Client: How does an antibody grip a site that mixes oily side chains, charged groups and bare loop backbone? My target is a helix-turn-helix domain-containing protein from Bacillota.

Target sequence: MFNIAWKGADTLLKSNEAYKLVFREYPDVVNVEQMCEMLGGISTKTGYRLLKQNKIKHFKIGRSYKIPKLHIFEYLDVVQESNA

Starting antibody Fv: VH: QVQLQQSGPRLVRPSQTLSLTCAISGDSISNLAVSWNWIRQSPSRGLEWLGYTRYSLSWRNDYAVSVKSRITVNPDTSRNQFTLQLNSVTPEDTALYYCARYYIGGLLQYWGQGTLVTVSS VL: QSALTQPASVSGSPGQSITISCTGTSSDIGRYGYVSWYQQHPDKAPKVLLYYNDLYPSGVSSRFSGSKSGNTASLTISGLQAEDQADYHCSSPSSSYPWVFGGGTKLTVL

Consultant: It has to cover the nonpolar surface while finding partners for the polar groups it takes out of water. All structures and effects here are computed, and none is confirmed by experiment. Numbering runs sequentially along each chain, and each mutant is compared with the working design, the best so far.

Client: Does light Asp54 to Trp make it a weaker binder?

Consultant: Yes, it is predicted to be weaker. In CDR-L2, Asp54 forms a salt bridge and a backbone hydrogen bond with target Arg49. The mutant has no reliable pose, so lost charge and added bulk are both possible causes.

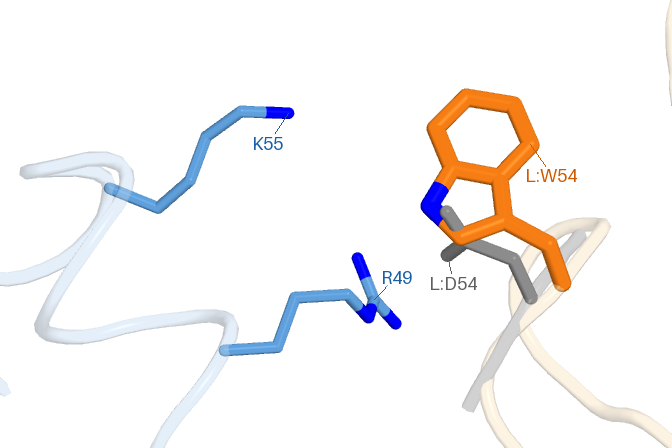
Light Asp54 to Trp is overlaid on the earlier pose near target Arg49 and Lys55, with the old side chain gray, the new one orange and target residues blue. These views use one predicted model apiece and draw its polar contacts as dashes; some don't hold up in repeat predictions, and the text doesn't count them.

Client: In short, what is the expected effect of light Tyr34 to Asp?

Consultant: It is expected to diminish binding. This CDR-L1 ring rests against target Gln80. A short carboxylate probably cannot replace that surface, though the mutant's placement is uncertain.

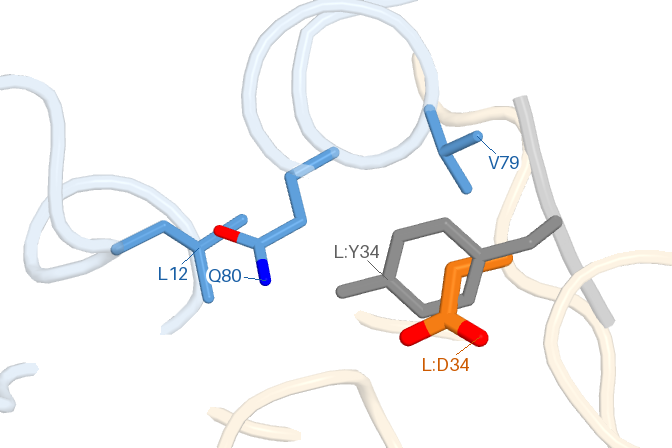
Light Tyr34 to Asp is overlaid on the earlier pose near target Leu12, Val79 and Gln80.

Client: How does light Tyr51 to Met look for binding?

Consultant: Poor; predicted binding deteriorates. This framework tyrosine hydrogen-bonds to the backbone of target Leu39 and lies against Ile42. No dependable pose emerges with methionine, perhaps because it lacks the hydroxyl and ring.

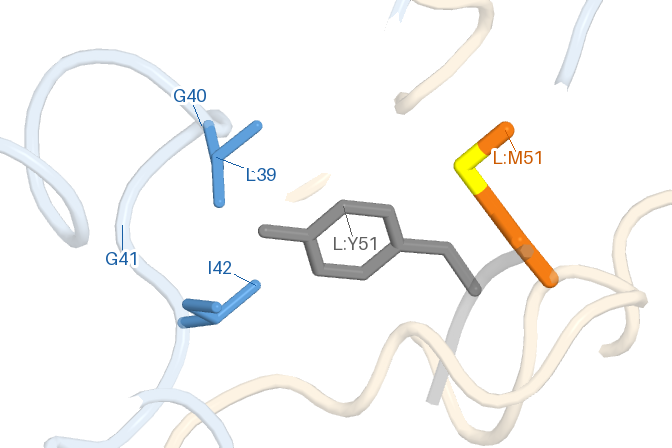
Light Tyr51 to Met is shown beside target Leu39 through Ile42.

Client: Does heavy Gln109 to Tyr weaken binding?

Consultant: Yes, in the prediction. This CDR-H3 glutamine only grazes target Gly40, and the mutant cannot be placed confidently, so the contacts leave the loss unexplained.

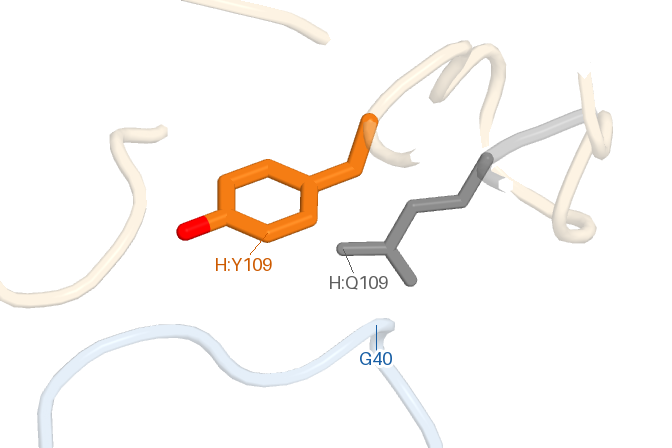
Heavy Gln109 to Tyr is shown with target Gly40.

Client: What should I expect from heavy Arg54 to Tyr with heavy Ile104 to Tyr?

Consultant: Expect diminished binding. Arg54 in CDR-H2 and Ile104 in CDR-H3 both contact target Trp6, and Ile104 also meets target Tyr19 and Phe23. Either new ring might disturb this packing, but the pose is uncertain and the pair does not separate their effects.

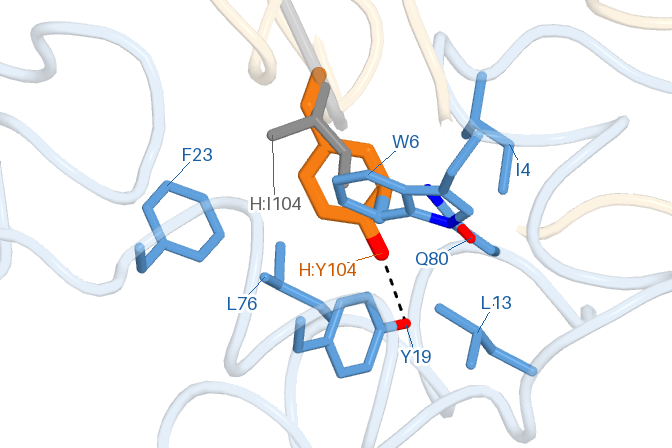
Heavy Ile104 to Tyr is shown among target Trp6, Tyr19 and Phe23.

Client: How does heavy Tyr102 to Phe look with light Tyr32 to Val?

Consultant: Poor; modelled binding deteriorates. Heavy Tyr102 lies against target Trp6, while light Tyr32 brushes target Gln80 and Ser82. One loses a hydroxyl and the other its ring. No trustworthy pose results, and neither mutation can be blamed alone.

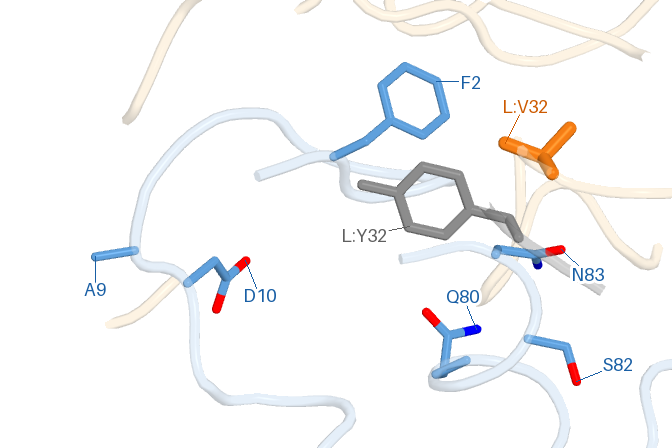
Light Tyr32 to Val is shown near target Gln80, Ser82 and Asn83.

Client: Does light Ser96 to Glu make a weaker binder?

Consultant: No, predicted binding is about unchanged. This CDR-L3 position trades a faint contact with target Gly8 for one with Lys7, without a salt bridge. Heavy Leu57 gains target Leu13, while heavy Ile104 loses target Phe23. The starting sequence remains the working design.

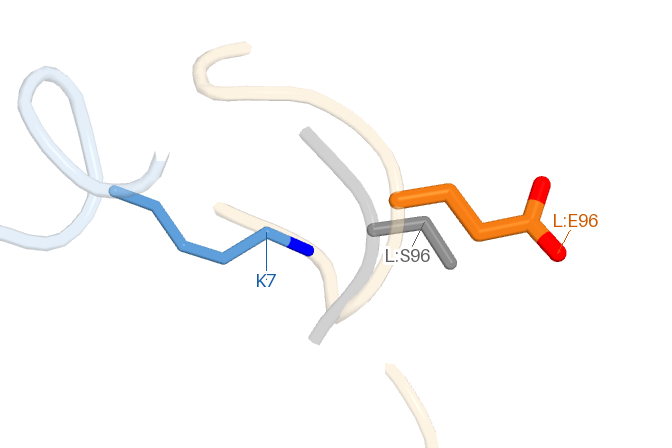
Light Ser96 to Glu is shown with target Lys7.

Client: What is the expected effect of heavy Ile104 to Leu?

Consultant: It is expected to enhance binding, and it joins the working design. Leucine keeps target Trp6 and Phe23 and exchanges Tyr19 for Phe2. Light Gly30 also gains a backbone hydrogen bond to target Asn83. Moving the side chain's branch outward may fit this aromatic cluster better.

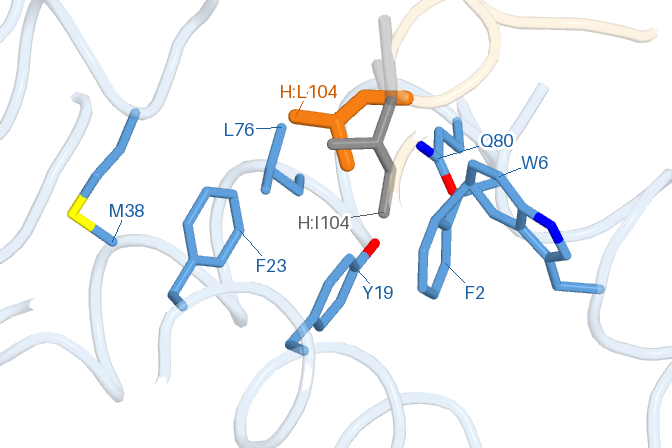
Heavy Ile104 to Leu is shown among target Phe2, Trp6, Tyr19 and Phe23.

Client: How does heavy Arg54 to Tyr look by itself?

Consultant: Very poor; predicted binding deteriorates sharply. Arginine lies against target Trp6, and tyrosine gives no reliable pose. A positive charge beside an aromatic ring may be what matters. This mutation could also account for the earlier loss when paired with heavy Ile104 to Tyr.

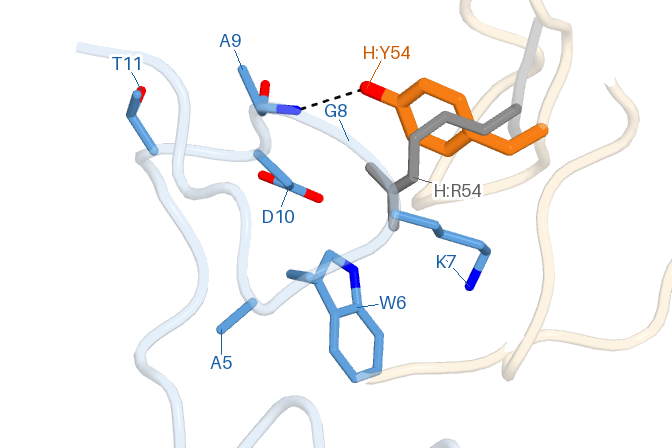
Heavy Arg54 to Tyr is shown beside target Ala5 through Thr11.

Client: Does heavy Arg54 to Asn weaken binding?

Consultant: Yes, it is predicted to be far weaker, again without a settled pose. Neither an aromatic nor a small polar residue substitutes, suggesting that target Trp6 favors arginine's reach, charge or both.

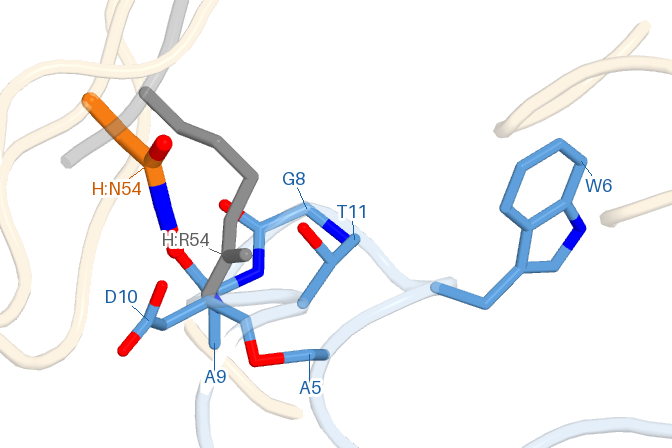
Heavy Arg54 to Asn is shown near target Ala5, Trp6 and Asp10.

Client: For my report, what should light Pro57 to Met do?

Consultant: It is expected to enhance binding, and it is carried forward. Proline in CDR-L2 skims target Gly41, Ile42 and Ser43; methionine adds only a faint touch on Gly40. The pose shifts, however. Light Tyr34 reaches target Ile4, and light Tyr52 gains packing and a hydrogen bond to the backbone at target Tyr75, while leaving Val79. Light Gly30 loses target Asn83, and light Tyr51 loses target Ile42. The benefit may be indirect, from freeing a backbone that proline constrains.

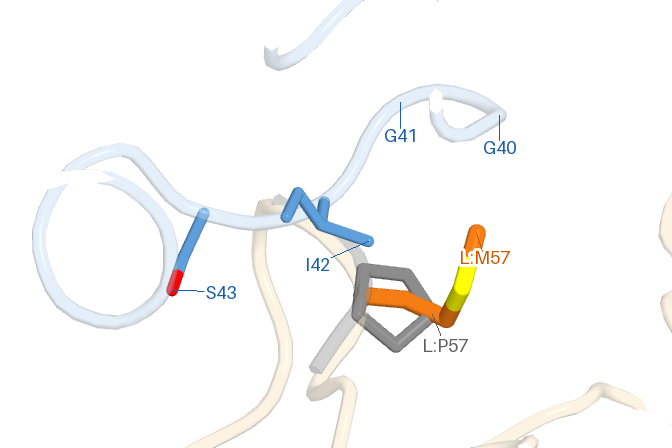
Light Pro57 to Met is shown along target Gly40 through Ser43.

Client: How does heavy Arg60 to His look with heavy Tyr102 to Gln?

Consultant: Promising: predicted binding improves, and both enter the working design. His60 brushes target Ala9 as well as the Asp10 that arginine grazes. Gln102 replaces tyrosine's packing against target Trp6 with glancing contacts to Asn3, Ala5 and Trp6. As the pose shifts, heavy Ser35 hydrogen-bonds to target Trp6, heavy Asp62 forms a salt bridge with target Lys7, and light Asp54 settles against target Arg49. Light Tyr52 loses its hydrogen bond to target Tyr75. The new contacts may explain the gain, but neither mutation earns credit alone.

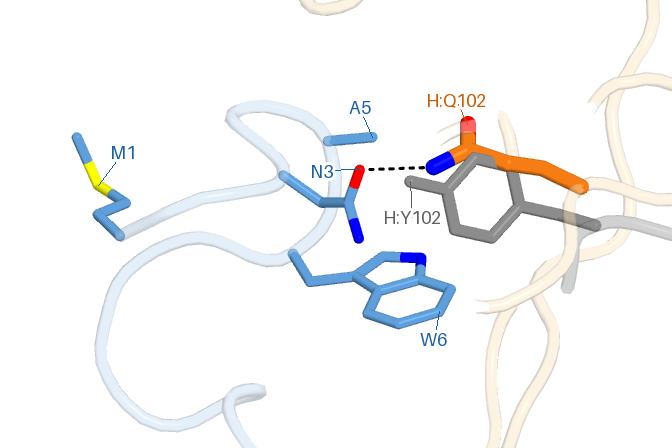
Heavy Tyr102 to Gln is shown near target Asn3, Ala5 and Trp6.

Client: Does light Asp54 to Asn make a weaker binder?

Consultant: Yes, far weaker in the prediction. Aspartate holds target Arg49 through packing, a backbone hydrogen bond and a salt bridge. Asparagine is similar in size but neutral, and gives no dependable pose. Together with the tryptophan mutant, this points to the charge.

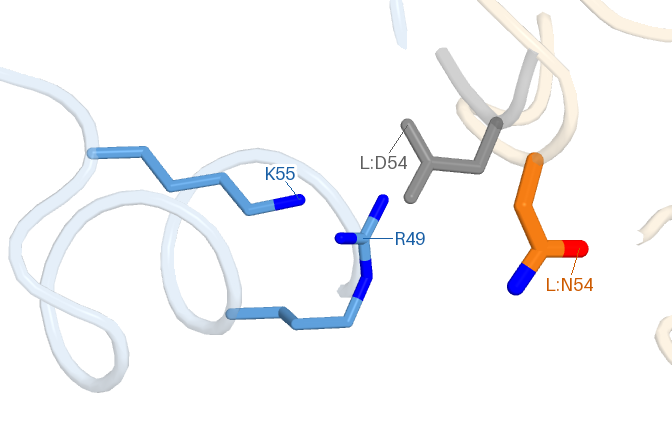
Light Asp54 to Asn is overlaid on the earlier pose near target Arg49 and Lys55.

Client: What is the expected effect of heavy Tyr52 to Val?

Consultant: Essentially none is expected, so the working design keeps tyrosine. Its CDR-H2 ring lies against target Trp6, whereas valine just reaches Ala5. Heavy Ser35 also loses target Trp6, and heavy Asp62 loses its salt bridge. The contacts do not explain why this costs so little.

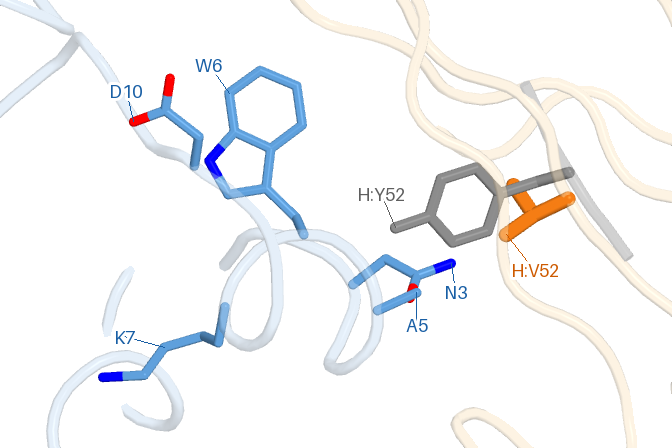
Heavy Tyr52 to Val is shown near target Ala5, Trp6 and Lys7.

Client: How does heavy His60 to Asn look with light Leu55 to Tyr?

Consultant: Very poor; computed binding falls steeply. Heavy Asn60 turns a faint contact with target Asp10 into packing and a hydrogen bond. Light Leu55 sits against target Leu50 and Tyr75; its replacement meets Ile42, Thr46 and Leu50 and hydrogen-bonds to Tyr75. Despite further gains nearby, light Asp54 loses its packing against target Arg49. That might matter, but the contacts do not clearly explain the drop, and neither mutation is isolated.

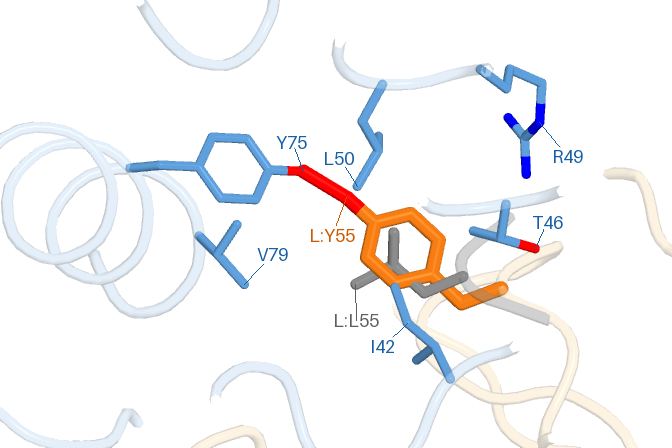
Light Leu55 to Tyr is shown among target Ile42, Thr46, Arg49, Leu50 and Tyr75.

Client: Does heavy Leu32 to Ile with heavy Val34 to Trp weaken binding?

Consultant: Yes, it is predicted to be weaker. In CDR-H1, Ile32 keeps target Leu21 and adds Val22, but Trp34 finds no steady contact where valine brushes target Trp6. Heavy His60 gains a hydrogen bond to target Asp10, while heavy Asp62 loses target Lys7. Tryptophan's bulk could be disruptive, though either mutation may be responsible.

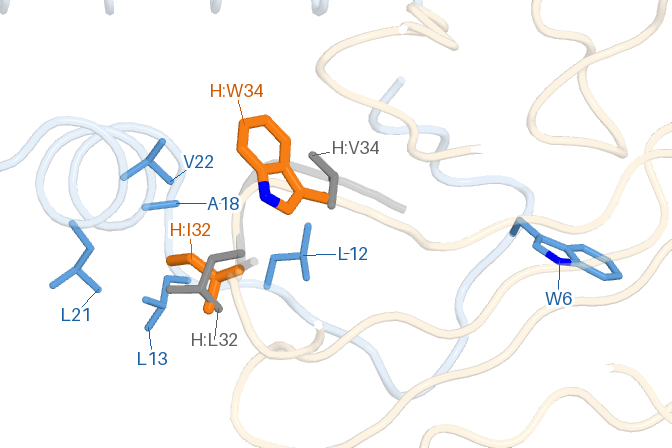
Heavy Leu32 to Ile and Val34 to Trp are shown near target Trp6, Leu21 and Val22.

Client: Which design comes out best overall?

Consultant: The one carrying heavy Arg60 to His, Tyr102 to Gln and Ile104 to Leu, plus light Pro57 to Met. Its predicted binding is far better than the start's, with a confidently modelled interface.

Final sequence: VH: QVQLQQSGPRLVRPSQTLSLTCAISGDSISNLAVSWNWIRQSPSRGLEWLGYTRYSLSWHNDYAVSVKSRITVNPDTSRNQFTLQLNSVTPEDTALYYCARQYLGGLLQYWGQGTLVTVSS VL: QSALTQPASVSGSPGQSITISCTGTSSDIGRYGYVSWYQQHPDKAPKVLLYYNDLYMSGVSSRFSGSKSGNTASLTISGLQAEDQADYHCSSPSSSYPWVFGGGTKLTVL

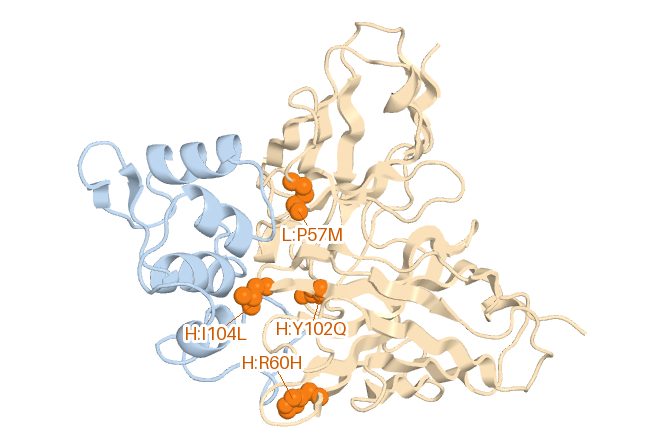
The final complex shows the target in pale blue and the binder in pale orange, with side chains that differ from the start as orange spheres.

Client: What does this target want from a binder?

Consultant: The predictions favor two charged anchors: aspartate at light position 54 for target Arg49, and arginine at heavy position 54 against target Trp6. They prefer leucine at heavy 104, which ends up among target Trp6, Phe23, Phe73 and Leu76. Target backbone finds partners too: Met38 with heavy Tyr103, Leu39 with light Tyr51, and Gly41 and Ser43 with the CDR-L2 backbone.

They also favor keeping light Tyr34 and heavy Gln109, and using light Met57 and the heavy His60 and Gln102 pair. They argue against neutralizing either anchor or replacing light Tyr51 with methionine. Large aromatics at light 55 or heavy 34 and 104 are suspect, though only from paired mutations. Extra contacts alone do not ensure better predicted binding.